# Designing a minibinder for a bacterial nucleic acid-binding protein

Target sequence: MRKVFADTVYWIAIVKPGDSHAAVAQKARRLLGSCIIVTTDEVLSEFVTAIGTKGGPVLRAKAVETVKRILANANVRVVMQSRESFLNALELFSQRPDKGYSLTDCSSMNVMKAEKIAEILTNDHHFEQEGFKILIDPR

Starting binder sequence: MSDDDFDDESDLSPEERRALRDAFEDGDVEGLRRLLAEHGLDESDLVDIALANDPEEAYRAFRRFRRAR

The two are predicted to dock like this:
Amino acid sequence: MRKVFADTVYWIAIVKPGDSHAAVAQKARRLLGSCIIVTTDEVLSEFVTAIGTKGGPVLRAKAVETVKRILANANVRVVMQSRESFLNALELFSQRPDKGYSLTDCSSMNVMKAEKIAEILTNDHHFEQEGFKILIDPR
Amino acid sequence: MSDDDFDDESDLSPEERRALRDAFEDGDVEGLRRLLAEHGLDESDLVDIALANDPEEAYRAFRRFRRAR
Repeated sequence: MRKVFADTVYWIAIVKPGDSHAAVAQKARRLLGSCIIVTTDEVLSEFVTAIGTKGGPVLRAKAVETVKRILANANVRVVMQSRESFLNALELFSQRPDKGYSLTDCSSMNVMKAEKIAEILTNDHHFEQEGFKILIDPR
Repeated sequence: MSDDDFDDESDLSPEERRALRDAFEDGDVEGLRRLLAEHGLDESDLVDIALANDPEEAYRAFRRFRRAR
């Protein structure tokens, strides 16, 4: 089954009402058909922070519940963070000093390379610089 | 207008099933949100529908959440 990586922007686009990427992200997802979505603890941590810190207790609780739904969904595989994966992300981060990659981007890129995943639900062109195909592109 | 007192509350009408299928296949997130809201469901319920691989998975997820309400 086809594997596709999902970045923070994808999770926000599903959950946040009125998100500017909602329509493009969901249409991109429908075009994929049957697939396994791969993401990471790091991406989900970034997602929870982005949604939960500004929205008060109700939205914070919904962000937590959403992560629990993602962890339990058979169509999603969440790659666990480890000491090794953290150090490997730091290594890539240090090797690309002239790129604007976040540490989270580096951890995602490492997972994609290790698992031979070529496609990512993101609008972040940094992934194209590493040879991946981005799927949330309004252009 | 609903006949919920004589139907299994987890079942969608044929019209609702079509609306769900159309919104799902078209990637119409706002249509999905509207349908969920009409049944007392919210953003966390949307994630399972959005992650469905086909309309039947989406329909089963929707039924499950409506029933658990």

The structures here are computer models, so every effect on binding is a prediction rather than a measurement.

## 1. E25→Q and A50→G

Where does the binder with E25→Q and A50→G land relative to the starting design? Below it in predicted binding. Binder A50, in helix 3, rests against target I14. Glycine loses that contact and may loosen the helix, though its backbone still hydrogen-bonds to target R30. Binder Q25 only grazes R30, as the glutamate did, but lacks its complementary charge. Either mutation could be responsible.

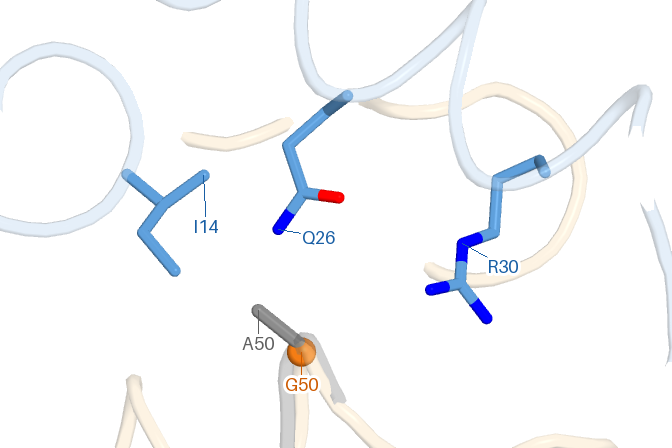
Binder A50→G near target I14, Q26 and R30, with the old side chain gray, the new one orange and target residues blue. Dashes in these pictures mark polar contacts in a single prediction; the text follows the consensus of the predictions, so the two can differ.

## 2. E43→K and D48→T

Should E43→K with D48→T be avoided? Yes, predicted binding drops sharply, and the variant finds no reliable placement on the target. In the starting design, binder E43 lies against target V15 and P17, while binder D48 forms a salt bridge with target R69 and a hydrogen bond with N73. Removing both acids and adding a lysine probably suits this positively charged patch poorly.

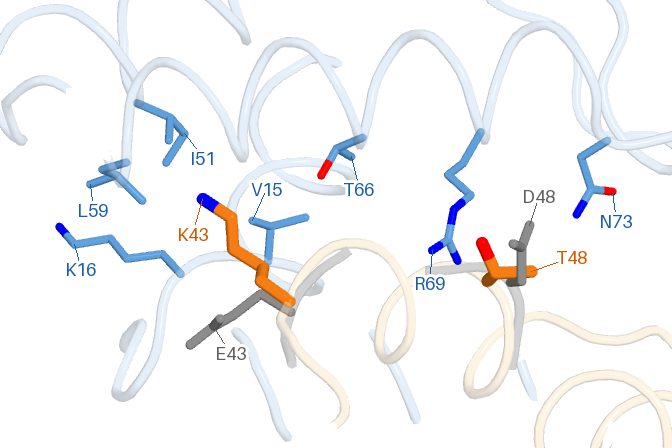
Binder E43→K and D48→T laid onto the starting design's pose, near target V15, K16, R69 and N73.

## 3. V47→L and L51→D

Would you expect V47→L with L51→D to destabilise the complex? Yes, it is likely much less stable, and its binding geometry becomes uncertain. Binder V47 nestles among target I14, T66, R69 and I70, and binder L51 meets target W11, N73 and V76. Burying an aspartate against tryptophan and valine is plausibly costly, although the larger leucine may also fit badly.

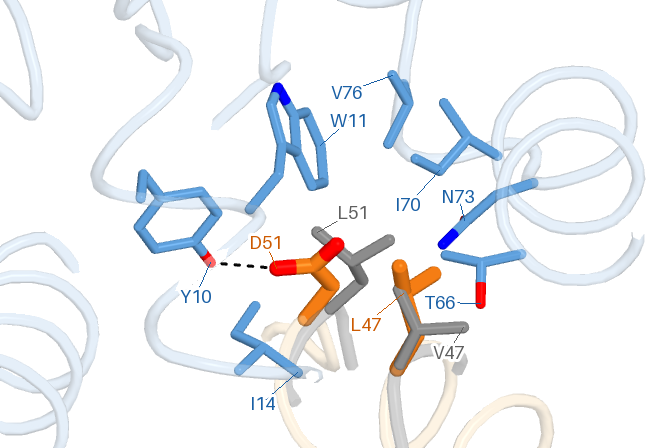
Binder V47→L and L51→D beside target W11, I14, T66, I70 and V76.

## 4. E43→D and A50→V

Where does the E43→D, A50→V variant land relative to the best design so far? Above it in the predictions, so both mutations carry forward. The shorter acid at binder position 43 leaves target V15 and P17 for a salt bridge with target K62. Binder V50 keeps the contact with target I14 and also reaches Q26. The charge pairing and the fuller packing may both help, despite a few contacts lost nearby.

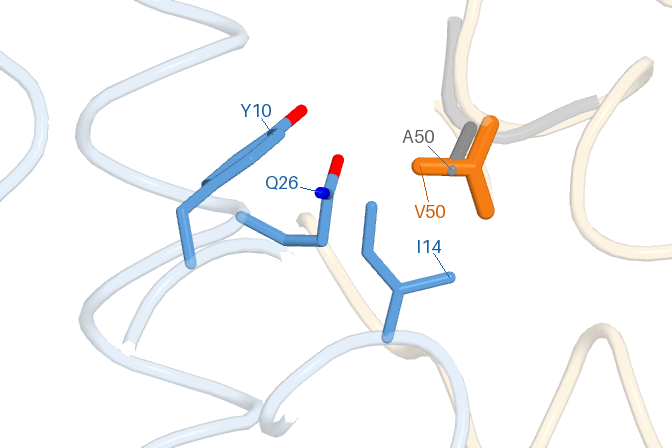
Binder A50→V near target Y10, I14 and Q26.

## 5. E25→Y and E57→L

Should E25→Y with E57→L be avoided? Yes, computed binding falls steeply, with no dependable model of how the proteins meet. Binder E57, in helix 4, hydrogen-bonds to target N75, which a leucine side chain cannot do. Binder E25 only skims target K27 and R30, but tyrosine removes a negative charge beside them.

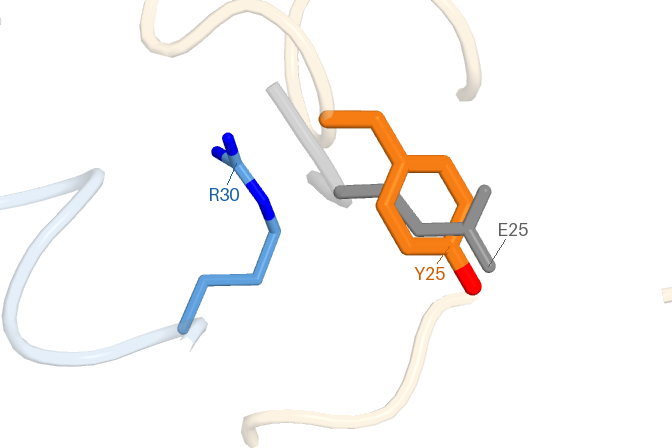
Binder E25→Y near target R30.

## 6. G27→Y and S44→Y

Would you expect G27→Y with S44→Y to destabilise the complex? Yes, the models suggest a large loss of stability. Binder G27, in a loop, only brushes the target, whereas tyrosine presses on target Q26, R29 and R30. Binder Y44 lies against target A61, K62 and E65 but loses serine's backbone hydrogen bond to target R69. The rings add contact, yet may force the binder into a poorer fit.

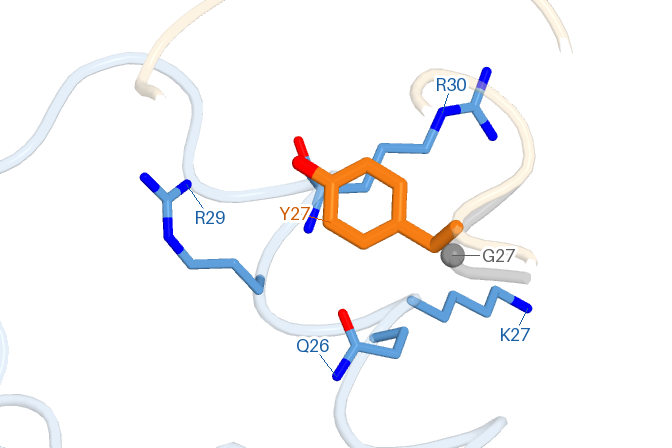
Binder G27→Y beside target Q26, K27, R29 and R30.

## 7. E25→Y and D26→S

How does the E25→Y, D26→S variant compare with the best design so far? It is predicted to bind less well. Both helix 1 positions stay at the fringe, near target K27 and R30, so direct contacts explain little. Losing two acids may weaken longer-range attraction. The drop is milder than in variant 5, which also has Y25, hinting that E57→L adds to the damage there.

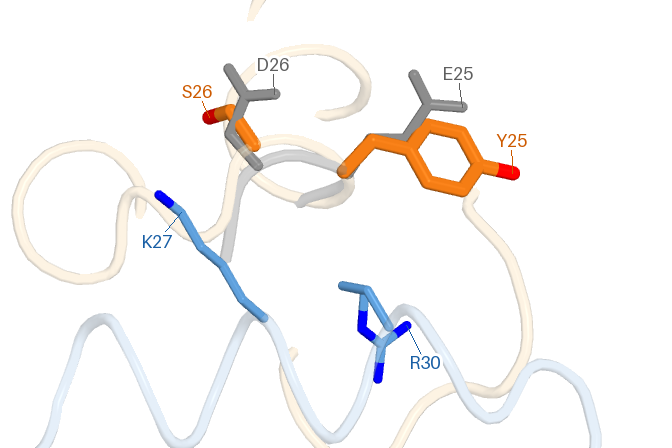
Binder E25→Y and D26→S near target K27 and R30.

## 8. D48→Y and F65→W

Should D48→Y with F65→W be avoided? Yes, expected binding is far weaker. Binder Y48 still leans on target R69, but the aspartate's salt bridge to it and hydrogen bond to target N73 are gone. Binder W65 makes firmer contact with that arginine than the phenylalanine did. Aromatic packing here apparently does not replace a charge pair.

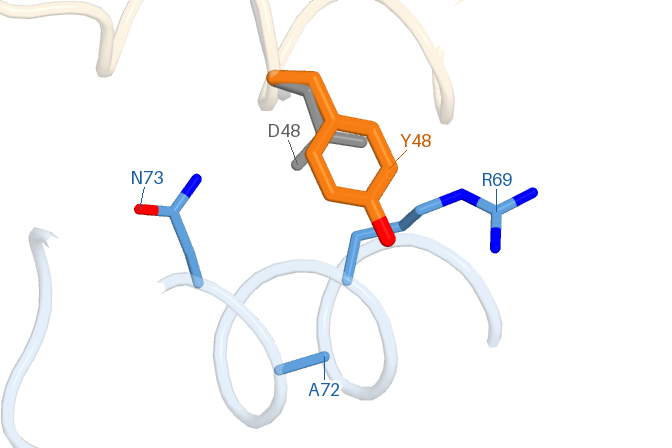
Binder D48→Y beside target R69, A72 and N73.

## 9. S44→T and V50→T

Would you expect S44→T with V50→T to destabilise the complex? No, stability likely stays about the same, and neither mutation is adopted here. Binder T44 keeps touching target E65 and trades a backbone hydrogen bond to target R69 for packing against it. Binder T50 loses target I14 but holds on to Q26 and R30. Threonine's valine-like shape may be enough, which suggests that the lost I14 contact does not fully explain variant 1.

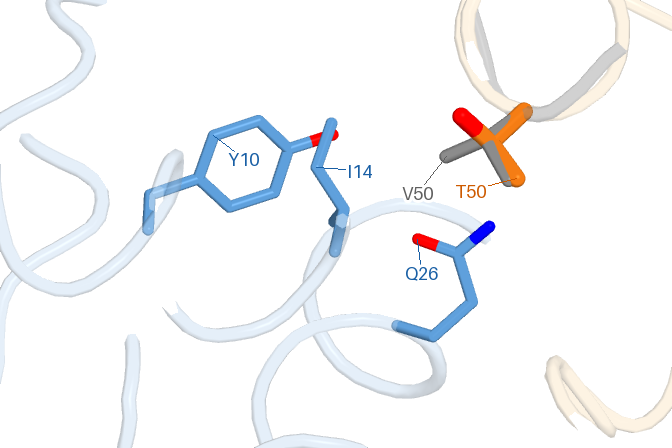
Binder V50→T near target Y10, I14 and Q26.

## 10. A23→M and L35→F

Where does the A23→M, L35→F variant land relative to the best design so far? Above it in modelled binding, and both mutations are kept. Neither binder position has a lasting target contact before or after, so the interface does not explain the gain. Larger hydrophobic side chains in helices 1 and 2 might improve the binder's own packing.

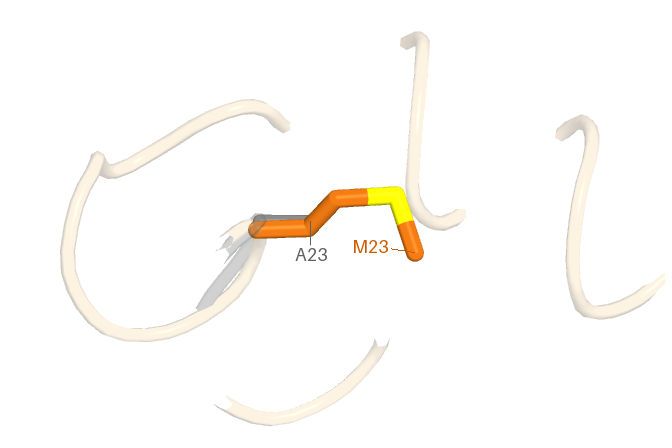
Binder A23→M, with no target residue close enough to be drawn.

## 11. V47→M and D48→E

Should V47→M with D48→E be avoided? Yes, predicted binding drops. Binder V47 now rests on target T66, and methionine reaches further, to W11, I14 and I70. Binder E48 keeps its charge but loses both the salt bridge to target R69 and the hydrogen bond to N73. The length of this acid seems to matter, although methionine could also be crowding the site.

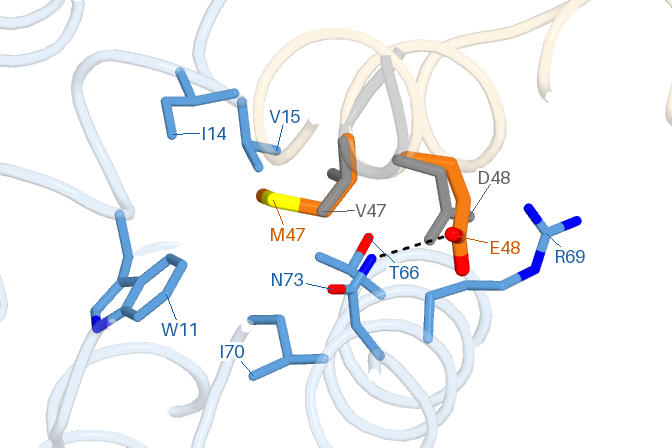
Binder V47→M and D48→E among target W11, I14, T66, R69, I70 and N73.

## 12. D26→Q and D45→A

Would you expect D26→Q with D45→A to destabilise the complex? No, computed stability hardly changes, and the best design so far stands. Binder Q26 remains at the margin, by target K27. Alanine removes binder D45's salt bridge to target R69, while binder D48 keeps its own. That remaining pair may be sufficient.

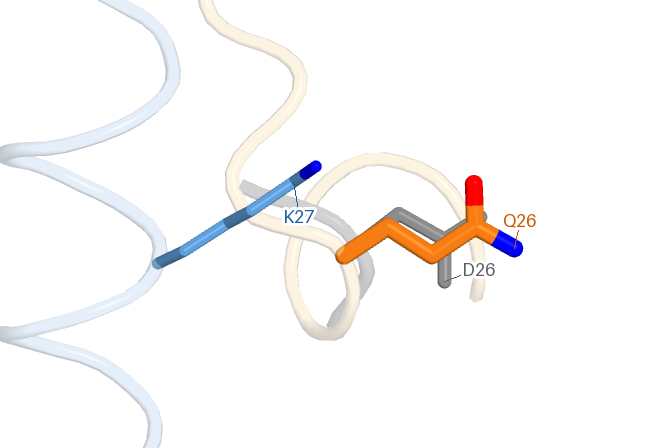
Binder D26→Q near target K27.

## 13. S44→T and D45→A

Where does the S44→T, D45→A variant land relative to the best design so far? About level in the predictions, so it is not carried forward. Binder T44 lies against target E65 and R69 without serine's backbone hydrogen bond, and the salt bridge from binder position 45 again appears dispensable. Binder D48 loses its hydrogen bond to target N73 too, suggesting that its retained salt bridge matters more.

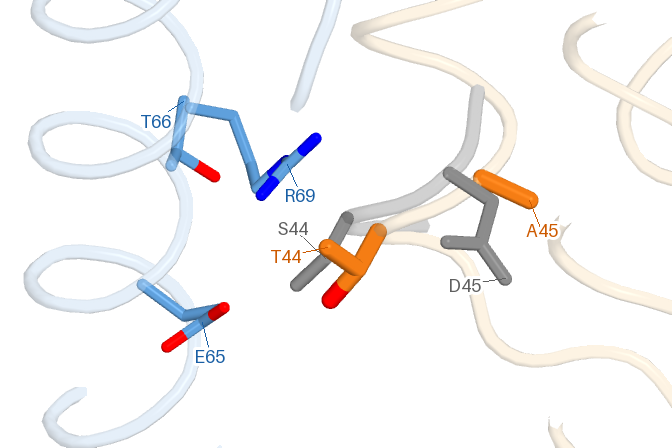
Binder S44→T and D45→A beside target E65, T66 and R69.

## 14. D48→V and E57→D

Should D48→V with E57→D be avoided? Yes, modelled binding is much weaker. Binder V48 touches target R69 but offers no charge or side-chain hydrogen bond. Binder D57 appears too short to reach target N75 as glutamate does. Binder D43 also loses its salt bridge to target K62, so the cost may be spread along the interface.

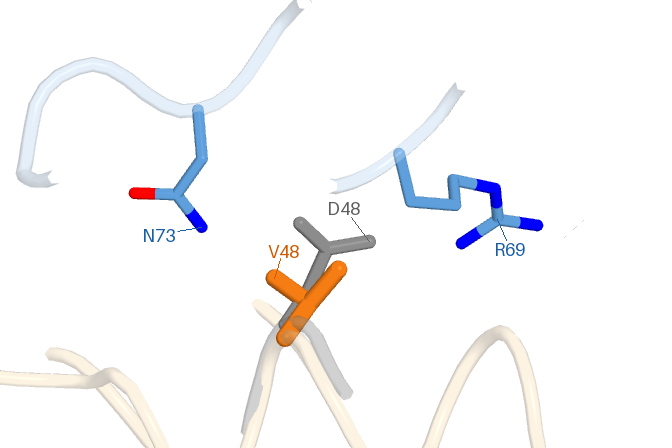
Binder D48→V beside target R69 and N73.

## 15. E25→Q and D43→W

Would you expect E25→Q with D43→W to destabilise the complex? Yes, it is likely less stable. Binder W43 spreads over target V15, L59 and K62 but gives up the salt bridge to K62, which binder D42 takes over. Binder Q25 still only grazes target R30. As in variant 1, the missing charge at position 25 may share the blame.

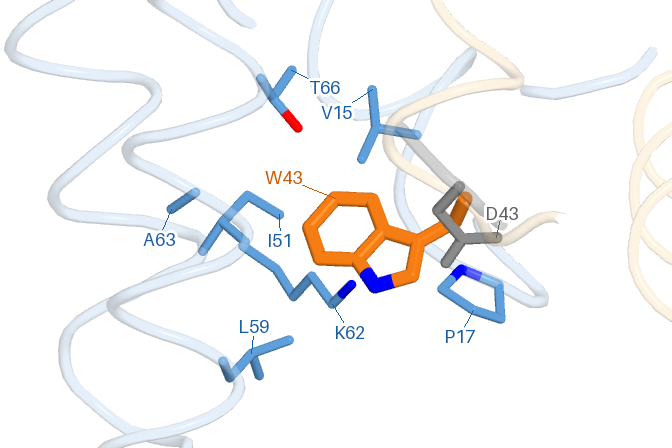
Binder D43→W near target V15, P17, L59, K62 and T66.

## 16. D42→E and S44→T

Where does the D42→E, S44→T variant land relative to the best design so far? Above it in predicted binding, and both mutations carry forward. Binder T44 now sits against target K62 and E65, without the backbone hydrogen bond to target R69. Binder position 42, in the loop before helix 3, has no persistent target contact with either acid. S44→T also appears in the neutral variants 9 and 13, so the gain may come from E42 or from the pairing, and the contacts do not settle which.

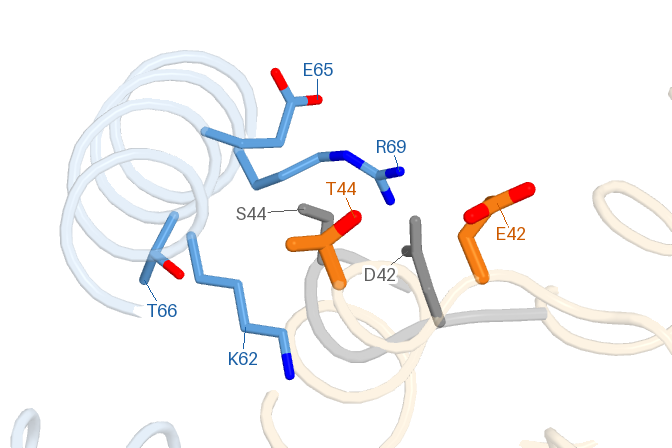
Binder D42→E and S44→T near target K62, E65, T66 and R69.

## 17. D26→K and G27→V

Should D26→K with G27→V be avoided? Yes, predicted binding falls a long way. Binder K26 loses the aspartate's slight contact with target K27 and brings positive charge to a positive region. Binder V27 pushes against target Q26, K27 and R30, and binder E30 loses its hydrogen bond to the backbone of target G18. As in variant 6, the loop may need glycine's small size and flexibility.

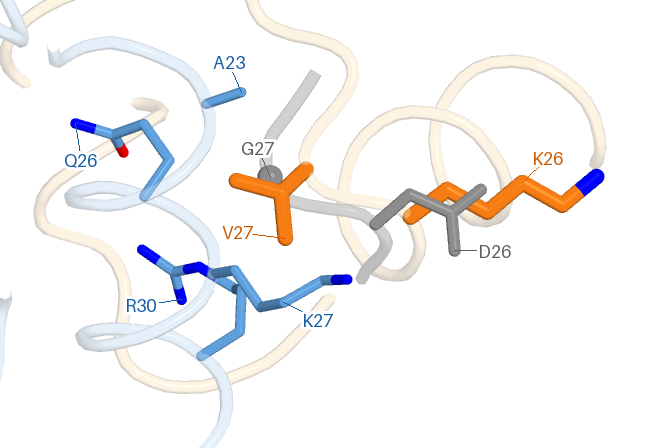
Binder D26→K and G27→V beside target A23, Q26, K27 and R30.

## What this target wants from a binder

The best design overall is variant 16, which carries A23→M, L35→F, D42→E, E43→D, S44→T and A50→V. It is predicted to bind far better than the starting design, with a confidently modelled interface.

Final binder sequence: MSDDDFDDESDLSPEERRALRDMFEDGDVEGLRRFLAEHGLEDTDLVDIVLANDPEEAYRAFRRFRRAR

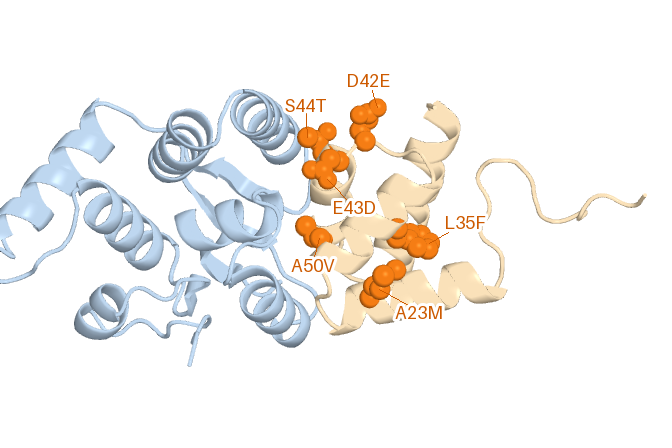
The whole final complex, with the target pale blue, the binder pale orange and side chains that differ from the start as orange spheres.

Because the mutations come in pairs, each position's role is an inference. The predictions favor a helix 3 that combines short acids with modest hydrophobic side chains. Binder D43 pairs with target K62, and binder D48 with target R69. Every variant replacing D48 fares worse, even with glutamate, whereas binder D45 can give way to alanine.

For packing, the models favor binder V47 against target T66, binder L51 against target W11 and V76, and valine or threonine at binder position 50 against target Q26. Serine or threonine suits binder position 44. Beyond helix 3, they favor keeping binder E57 for its hydrogen bond to target N75, and binder E25 and G27 near target K27 and R30. Binder F24, V29, R33 and N53 also contact the target but remain untested.

The predictions argue against lysine near the target's basic patches, a charge at binder position 51, glycine at 50, and bulky rings at 27, 43, 44 or 48. On this surface, extra contact appears to count for less than well-placed charges and side chains that fit the available space.